# Nanobody design against a DUF982 domain

The target is a DUF982 domain-containing protein from Frigidibacter.

Target sequence: MADWIKAVRLADDHGGRGILSVRGPVQAEVLMSSDRWPGVEGQKMSEARRLNLFAITGLVADEVARNAFVAAAREGGLRIIES

Starting nanobody, numbered sequentially along the chain: QVQLQESGGGLVQPGGSLRLSCAASGDVFSIFVIGWYRQSPGKQRELVATITSSGITAHVYSVKGRFTISRENAKNAWYLQMNSLKPEDTGVYYCHAVQFSKRRSWGQGTQVTVSS

Folding the sequences together gives this model.
Amino acid sequence: MADWIKAVRLADDHGGRGILSVRGPVQAEVLMSSDRWPGVEGQKMSEARRLNLFAITGLVADEVARNAFVAAAREGGLRIIES
Amino acid sequence: QVQLQESGGGLVQPGGSLRLSCAASGDVFSIFVIGWYRQSPGKQRELVATITSSGITAHVYSVKGRFTISRENAKNAWYLQMNSLKPEDTGVYYCHAVQFSKRRSWGQGTQVTVSS
Repeated sequence: MADWIKAVRLADDHGGRGILSVRGPVQAEVLMSSDRWPGVEGQKMSEARRLNLFAITGLVADEVARNAFVAAAREGGLRIIES
Repeated sequence: QVQLQESGGGLVQPGGSLRLSCAASGDVFSIFVIGWYRQSPGKQRELVATITSSGITAHVYSVKGRFTISRENAKNAWYLQMNSLKPEDTGVYYCHAVQFSKRRSWGQGTQVTVSS
């Protein structure tokens, strides 16, 4: 199971938790399932969770899951740090 | 290390139902994702359905609406409910675990045969 070629770096604007670096679909799903993930589940988060699960099990490319995760993070109000 | 044991396979007529079980032992709290795969004669093993430890599921299009993956937390067991079975569902069904460490484990498989 490969990590993404380029990690997704997120800023948590809720106060001082620094930059989160997400390296692949396992870490992405763990984060989206955590209490630390902002907001309620919207359409982009639902799609990202589905595609990350398919990437973990080998059905889709890891980078497809990465793109979906980026969209989910933006939907949740997290700021993407330029990678 | 995680060990997986499948059960519940068998012979069933088209339109029938089966419930496959996957029992896990060993380092079971480290399991992040369980998947059901199947291998039809002459074909490669393919994903059928999958579920995370948080309960998020996904099913491939060929089984959507007919198969349901689920988990029973109290028994360290996962299930694949297969309804409206078709001859093309025939194959060996494997349980597969991905741990948080990214280590992967396979069960030995259980035969499902759909034939009139």

All structures and effects described here come from comparing computed models, and none has been measured.

## CDR2 and CDR1 against the target's helices

Round 1 makes the replacement Ala58→Trp in the binder's CDR2, where alanine rests against target Phe54. The variant underperforms the baseline, here the starting design, in silico. It cannot be placed confidently on the target, which suggests that the large indole ring has too little room.

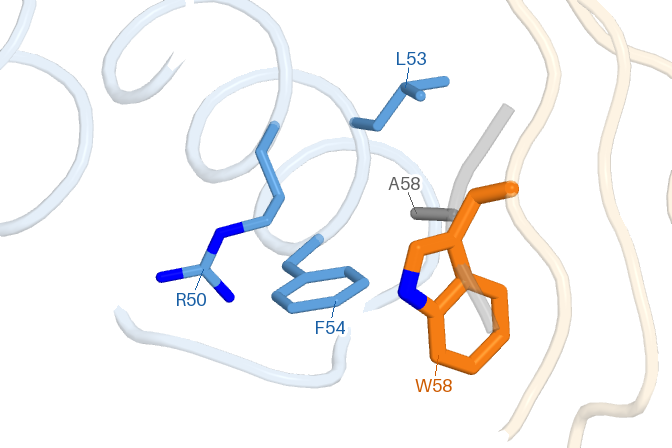
Binder Ala58→Trp near target Arg50, Leu53 and Phe54, with the old side chain gray, the new one orange and target residues blue. Throughout, dashed lines are the polar contacts of just the one model drawn; the discussion ignores those that don't recur across predictions.

Round 2 tries Phe32→Ile in CDR1. The phenylalanine lies across target Val26, Glu29, Val30 and Ile56. The ranking is essentially unchanged, and the baseline stays. Isoleucine keeps these contacts except the one with target Ile56, so this largely nonpolar patch seems not to require an aromatic ring.

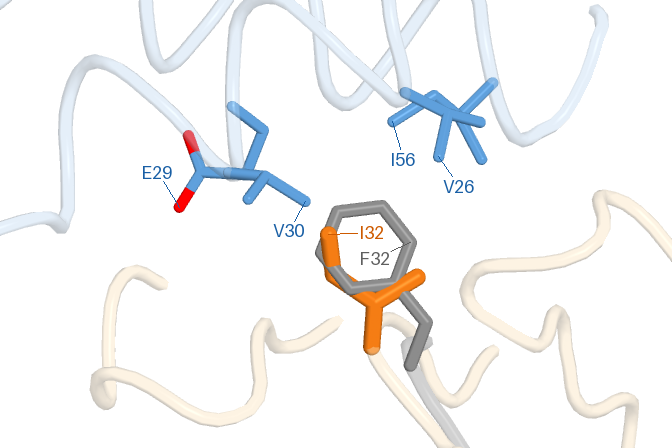
Binder Phe32→Ile with target Val26, Glu29, Val30 and Ile56.

In round 3, Thr50→His alters a CDR2 residue that sits against target Leu53 and Thr57. The replacement is predicted to impair binding and is dropped. No reliable binding geometry emerges, perhaps because an imidazole ring is too bulky for the space that threonine fills.

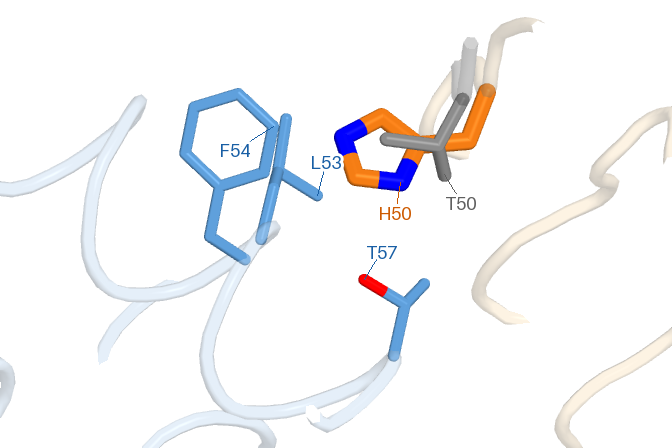
Binder Thr50→His beside target Leu53, Phe54 and Thr57.

Round 4 tests Ile56→Asn in CDR2, where the binder's isoleucine leans on target Arg49. This ranks level with the baseline and is not kept. Asparagine still touches Arg49 and also reaches target Leu53, while binder Phe100 loses contact with target Val30. The position apparently tolerates a polar side chain.

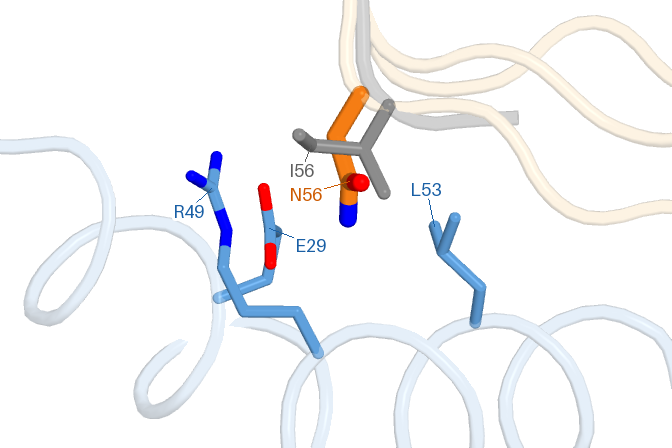
Binder Ile56→Asn near target Glu29, Arg49 and Leu53.

Round 5 makes Phe32→Tyr, adding a hydroxyl to the binder ring that covers target Val26, Glu29, Val30 and Ile56. The design ranks worse, and its placement is uncertain. The hydroxyl may make the side chain too long, or it may be buried without a hydrogen-bond partner.

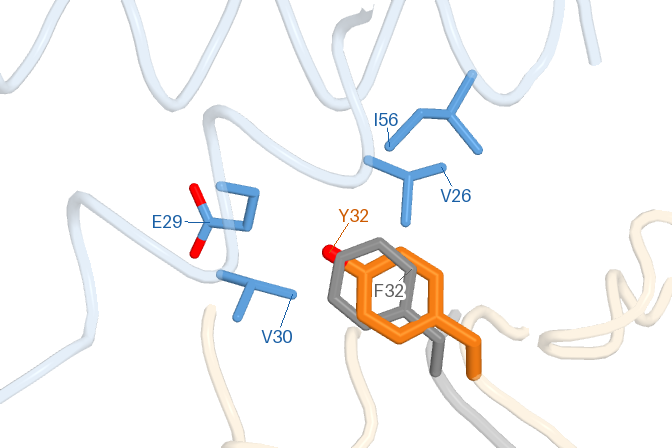
Binder Phe32→Tyr with target Val26, Glu29, Val30 and Ile56.

## The surface around target Glu29

Round 6 introduces Ser54→Gly in CDR2, where serine only grazes target Glu29, Ser33 and Arg49. Predicted binding is about the same, so serine stays. Glycine makes no lasting contact with the target, and the serine probably contributes little in this baseline.

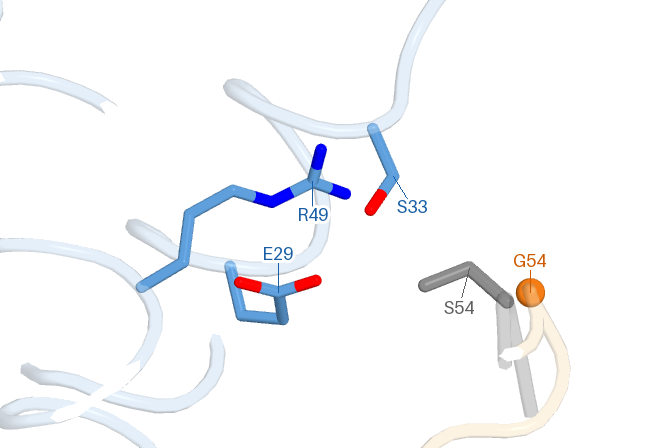
Binder Ser54→Gly near target Glu29, Ser33 and Arg49.

In round 7, Ile56→Thr replaces the binder side chain resting on target Arg49. The variant performs on a par with the baseline in silico and is set aside. Threonine hydrogen-bonds to target Glu29 and Arg49 and lies against Arg49 and Leu53, and binder Lys102 gains a hydrogen bond to the backbone of target Met1. However, binder Val33 and Thr50 lose touch with target Leu53, as does binder Phe100 with target Val30. The polar gains may simply offset the lost packing.

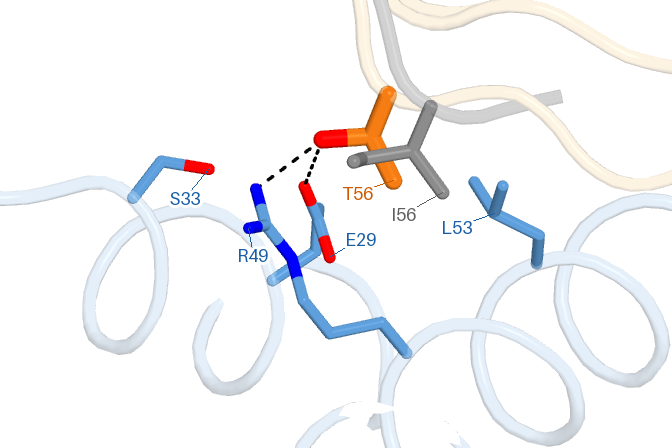
Binder Ile56→Thr among target Glu29, Ser33, Arg49 and Leu53.

Round 8 puts a positive charge into CDR1 with Phe32→Arg, removing the ring that contacts target Val26, Glu29, Val30 and Ile56. Binding is predicted to be impaired, and no dependable model of the complex results. Although Glu29 could offer an opposite charge, a long, charged side chain probably suits the surrounding nonpolar residues poorly.

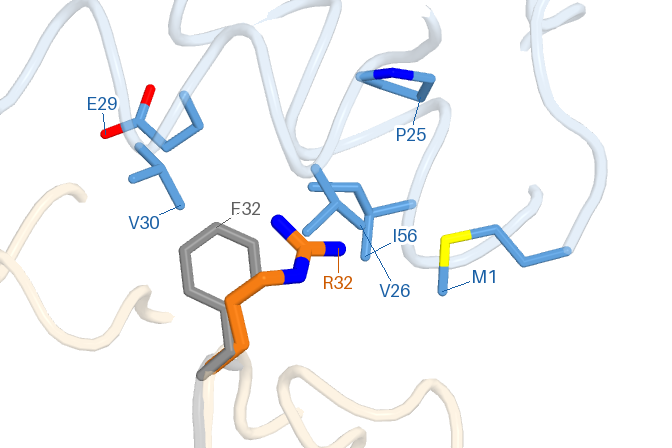
Binder Phe32→Arg, overlaid on the baseline's pose, with target Met1, Pro25, Val26, Glu29, Val30 and Ile56.

Round 9 removes a methyl group with Thr52→Ser, at a CDR2 position touching target Leu53. The variant outperforms the baseline in silico and takes its place. Serine keeps the contact, and binder Ile56 now reaches target Leu53 as well. The smaller side chain may let the loop settle more closely against the helix.

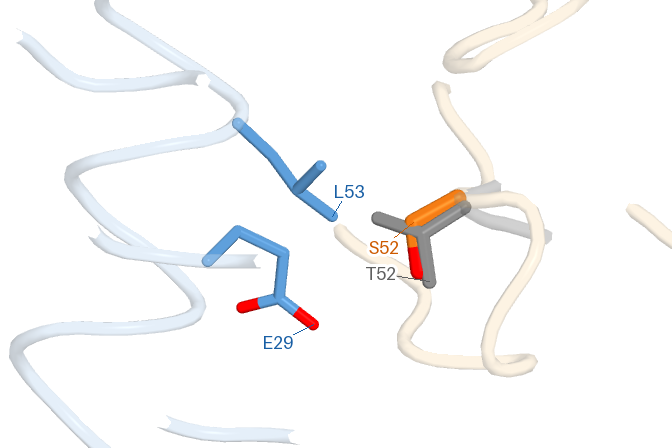
Binder Thr52→Ser beside target Glu29 and Leu53.

Round 10 applies Phe32→Leu to the Ser52 baseline, again replacing the binder ring that spans target Val26, Glu29, Val30 and Ile56. This is predicted to improve binding and is carried forward. Leucine packs only against Val26, but binder Ser52 gains a hydrogen bond to target Glu29. Removing the ring may free Glu29 to meet the serine. The earlier isoleucine variant still had Thr52, so it cannot be compared directly with leucine.

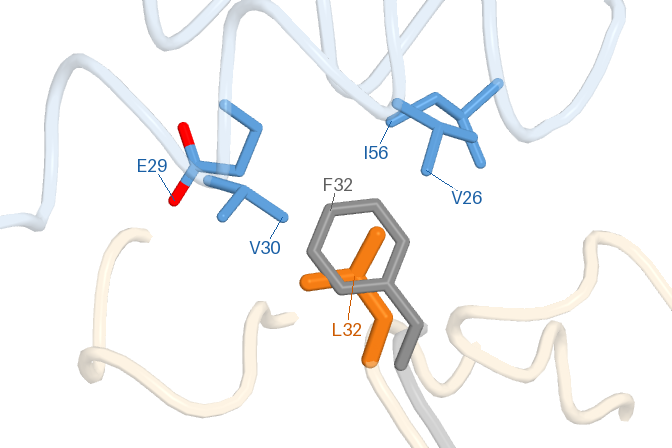
Binder Phe32→Leu with target Val26, Glu29, Val30 and Ile56.

In round 11, Ser52→Leu replaces the binder serine that hydrogen-bonds to target Glu29 and touches Leu53. The design ranks far worse, with no trustworthy placement on the target. Leucine cannot form that hydrogen bond, and it probably crowds a site where even threonine ranks below serine.

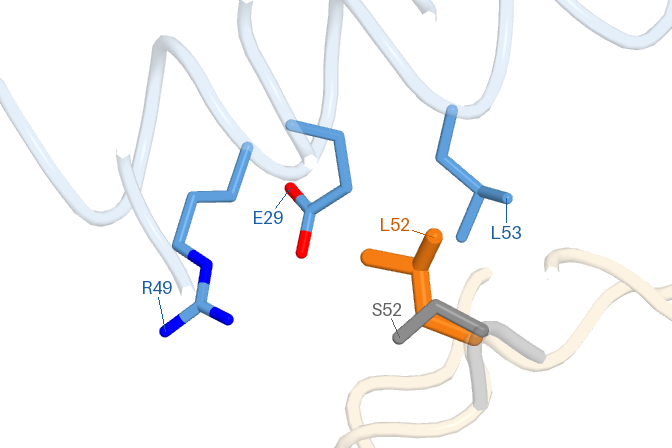
Binder Ser52→Leu near target Glu29, Arg49 and Leu53.

## The target's Phe54 patch and the binder's three loops

Round 12 makes Ala58→Asn, exchanging the binder methyl group that meets target Phe54 for a polar amide. It underperforms by a wide margin in silico, and how the chains fit together is left uncertain. Tryptophan and asparagine differ greatly in chemistry, but both are larger than alanine, so limited space is the simplest shared explanation.

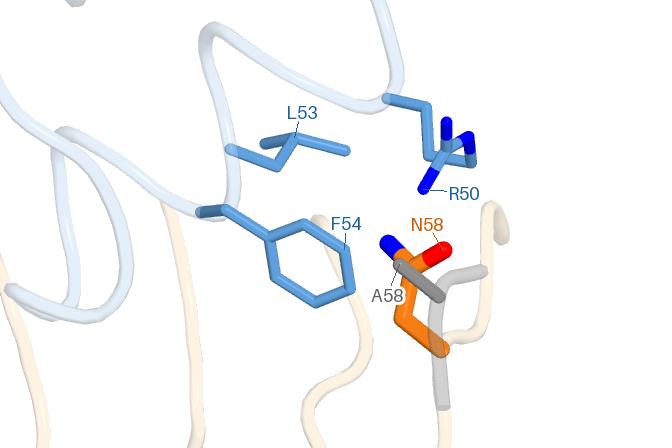
Binder Ala58→Asn near target Arg50, Leu53 and Phe54.

Round 13 shortens the CDR1 side chain on target Val26 with Leu32→Val. The two designs rank alike, and leucine is retained. Valine only brushes target Val26 and Val30, while binder Ser52 adds packing against target Glu29. Extensive contact from position 32 seems unnecessary in this baseline.

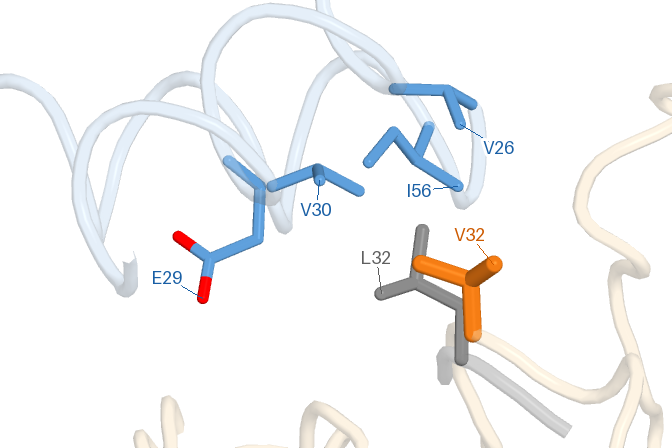
Binder Leu32→Val with target Val26, Glu29, Val30 and Ile56.

Round 14 tests Gln99→Leu in CDR3, where glutamine has no persistent contact with the target. The variant ranks better and becomes the baseline. Leucine makes no steady contact either, although binder Leu32 now packs against target Glu29. The contacts do not clearly explain the gain, which could reflect an indirect effect on loop shape.

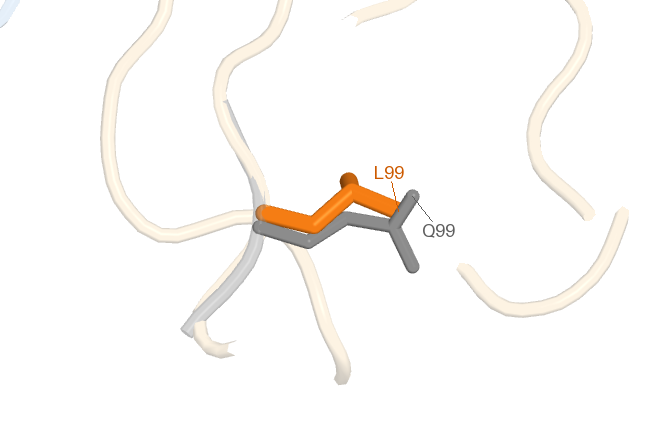
Binder Gln99→Leu, with no target residue close enough to be drawn.

Round 15 repeats Ile56→Asn, now that the binder's isoleucine touches both target Arg49 and Leu53. Predicted binding hardly moves, and the baseline stands. Asparagine only skims target Glu29, Ser33, Arg49 and Leu53. Binder Ser52 trades packing on target Leu53 for packing on Glu29, and binder Ser54 loses a hydrogen bond to target Arg49. Meanwhile binder Leu32 reaches target Ile56, and binder Ala58 reaches target Leu53. These shifts appear to balance out.

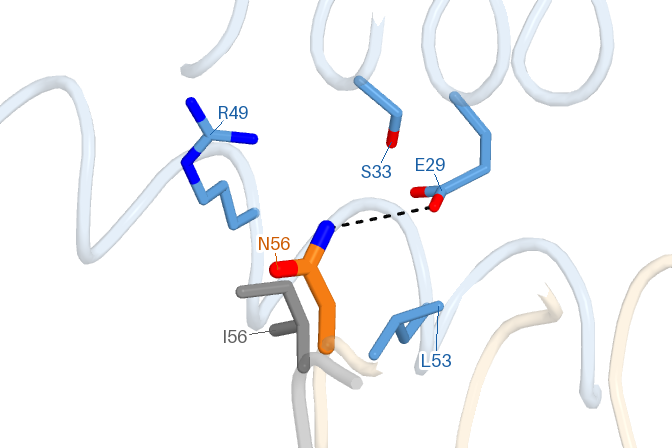
Binder Ile56→Asn among target Glu29, Ser33, Arg49 and Leu53.

Round 16 introduces Ser52→Tyr in place of the binder serine that bonds to target Glu29 and rests on Leu53. The replacement is predicted to impair binding severely and is discarded. Tyrosine packs against target Glu29, Arg49, Leu53 and Ile56 and hydrogen-bonds to the backbone of Arg49 and Leu53, while binder Val33 gains contact with target Leu53. Yet the position 52 hydrogen bond to Glu29 disappears, along with binder Ser54's bonds to target Glu29 and Ser33 and binder Leu32's packing on Glu29. The ring probably wedges in at the expense of this network, so a well-connected side chain can still make a poorer design.

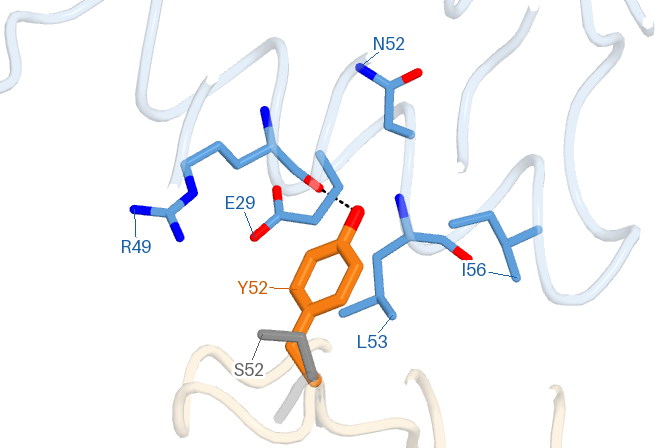
Binder Ser52→Tyr among target Glu29, Arg49, Asn52, Leu53 and Ile56.

## The interface as a whole

The best design combines Thr52→Ser, Phe32→Leu and Gln99→Leu. It ranks far better than the starting nanobody, and its interface is predicted with moderate confidence.

Final sequence: QVQLQESGGGLVQPGGSLRLSCAASGDVFSILVIGWYRQSPGKQRELVATISSSGITAHVYSVKGRFTISRENAKNAWYLQMNSLKPEDTGVYYCHAVLFSKRRSWGQGTQVTVSS

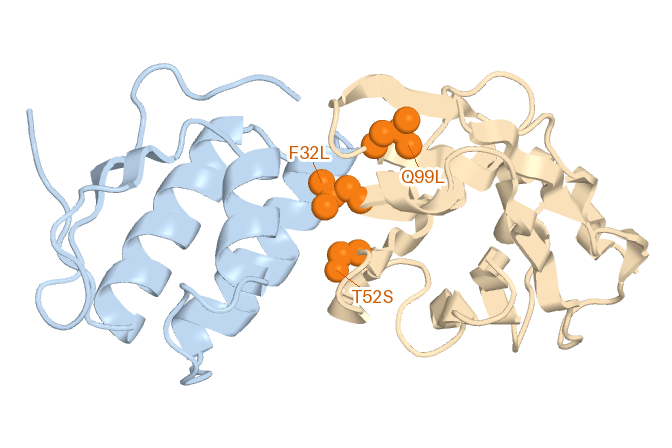
The final complex, with the target pale blue, the binder pale orange and the side chains that differ from the start as orange spheres.

In the model, a largely nonpolar helical face carries much of the interface. Binder Leu47, Thr50 and Ala58 cover target Phe54, with Thr50 also on target Leu53 and Thr57. Binder Val33 and Val98 meet target Ile56, and binder Phe100 meets target Val30. Binder Tyr37 and Arg104 hydrogen-bond to the backbone of target Thr57 and Ile56, respectively, and binder Lys102 forms a salt bridge with target Asp3. Of these binder residues, only Thr50 and Ala58 are varied here, so the importance of the rest is untested.

The predictions favor compact side chains in the binder's CDR2: threonine at 50, alanine at 58 and serine at 52, whose hydroxyl reaches target Glu29. Binder Ser54 ends up hydrogen-bonded to target Glu29, Ser33 and Arg49, though it is replaced only before those bonds appear. At binder position 32, they favor a modest aliphatic residue such as leucine or valine beside target Val26. Binder position 56 accepts isoleucine, threonine or asparagine, and leucine at 99 helps for reasons that remain unclear. The predictions argue against added bulk at binder positions 50, 52 and 58, and against tyrosine or arginine at 32.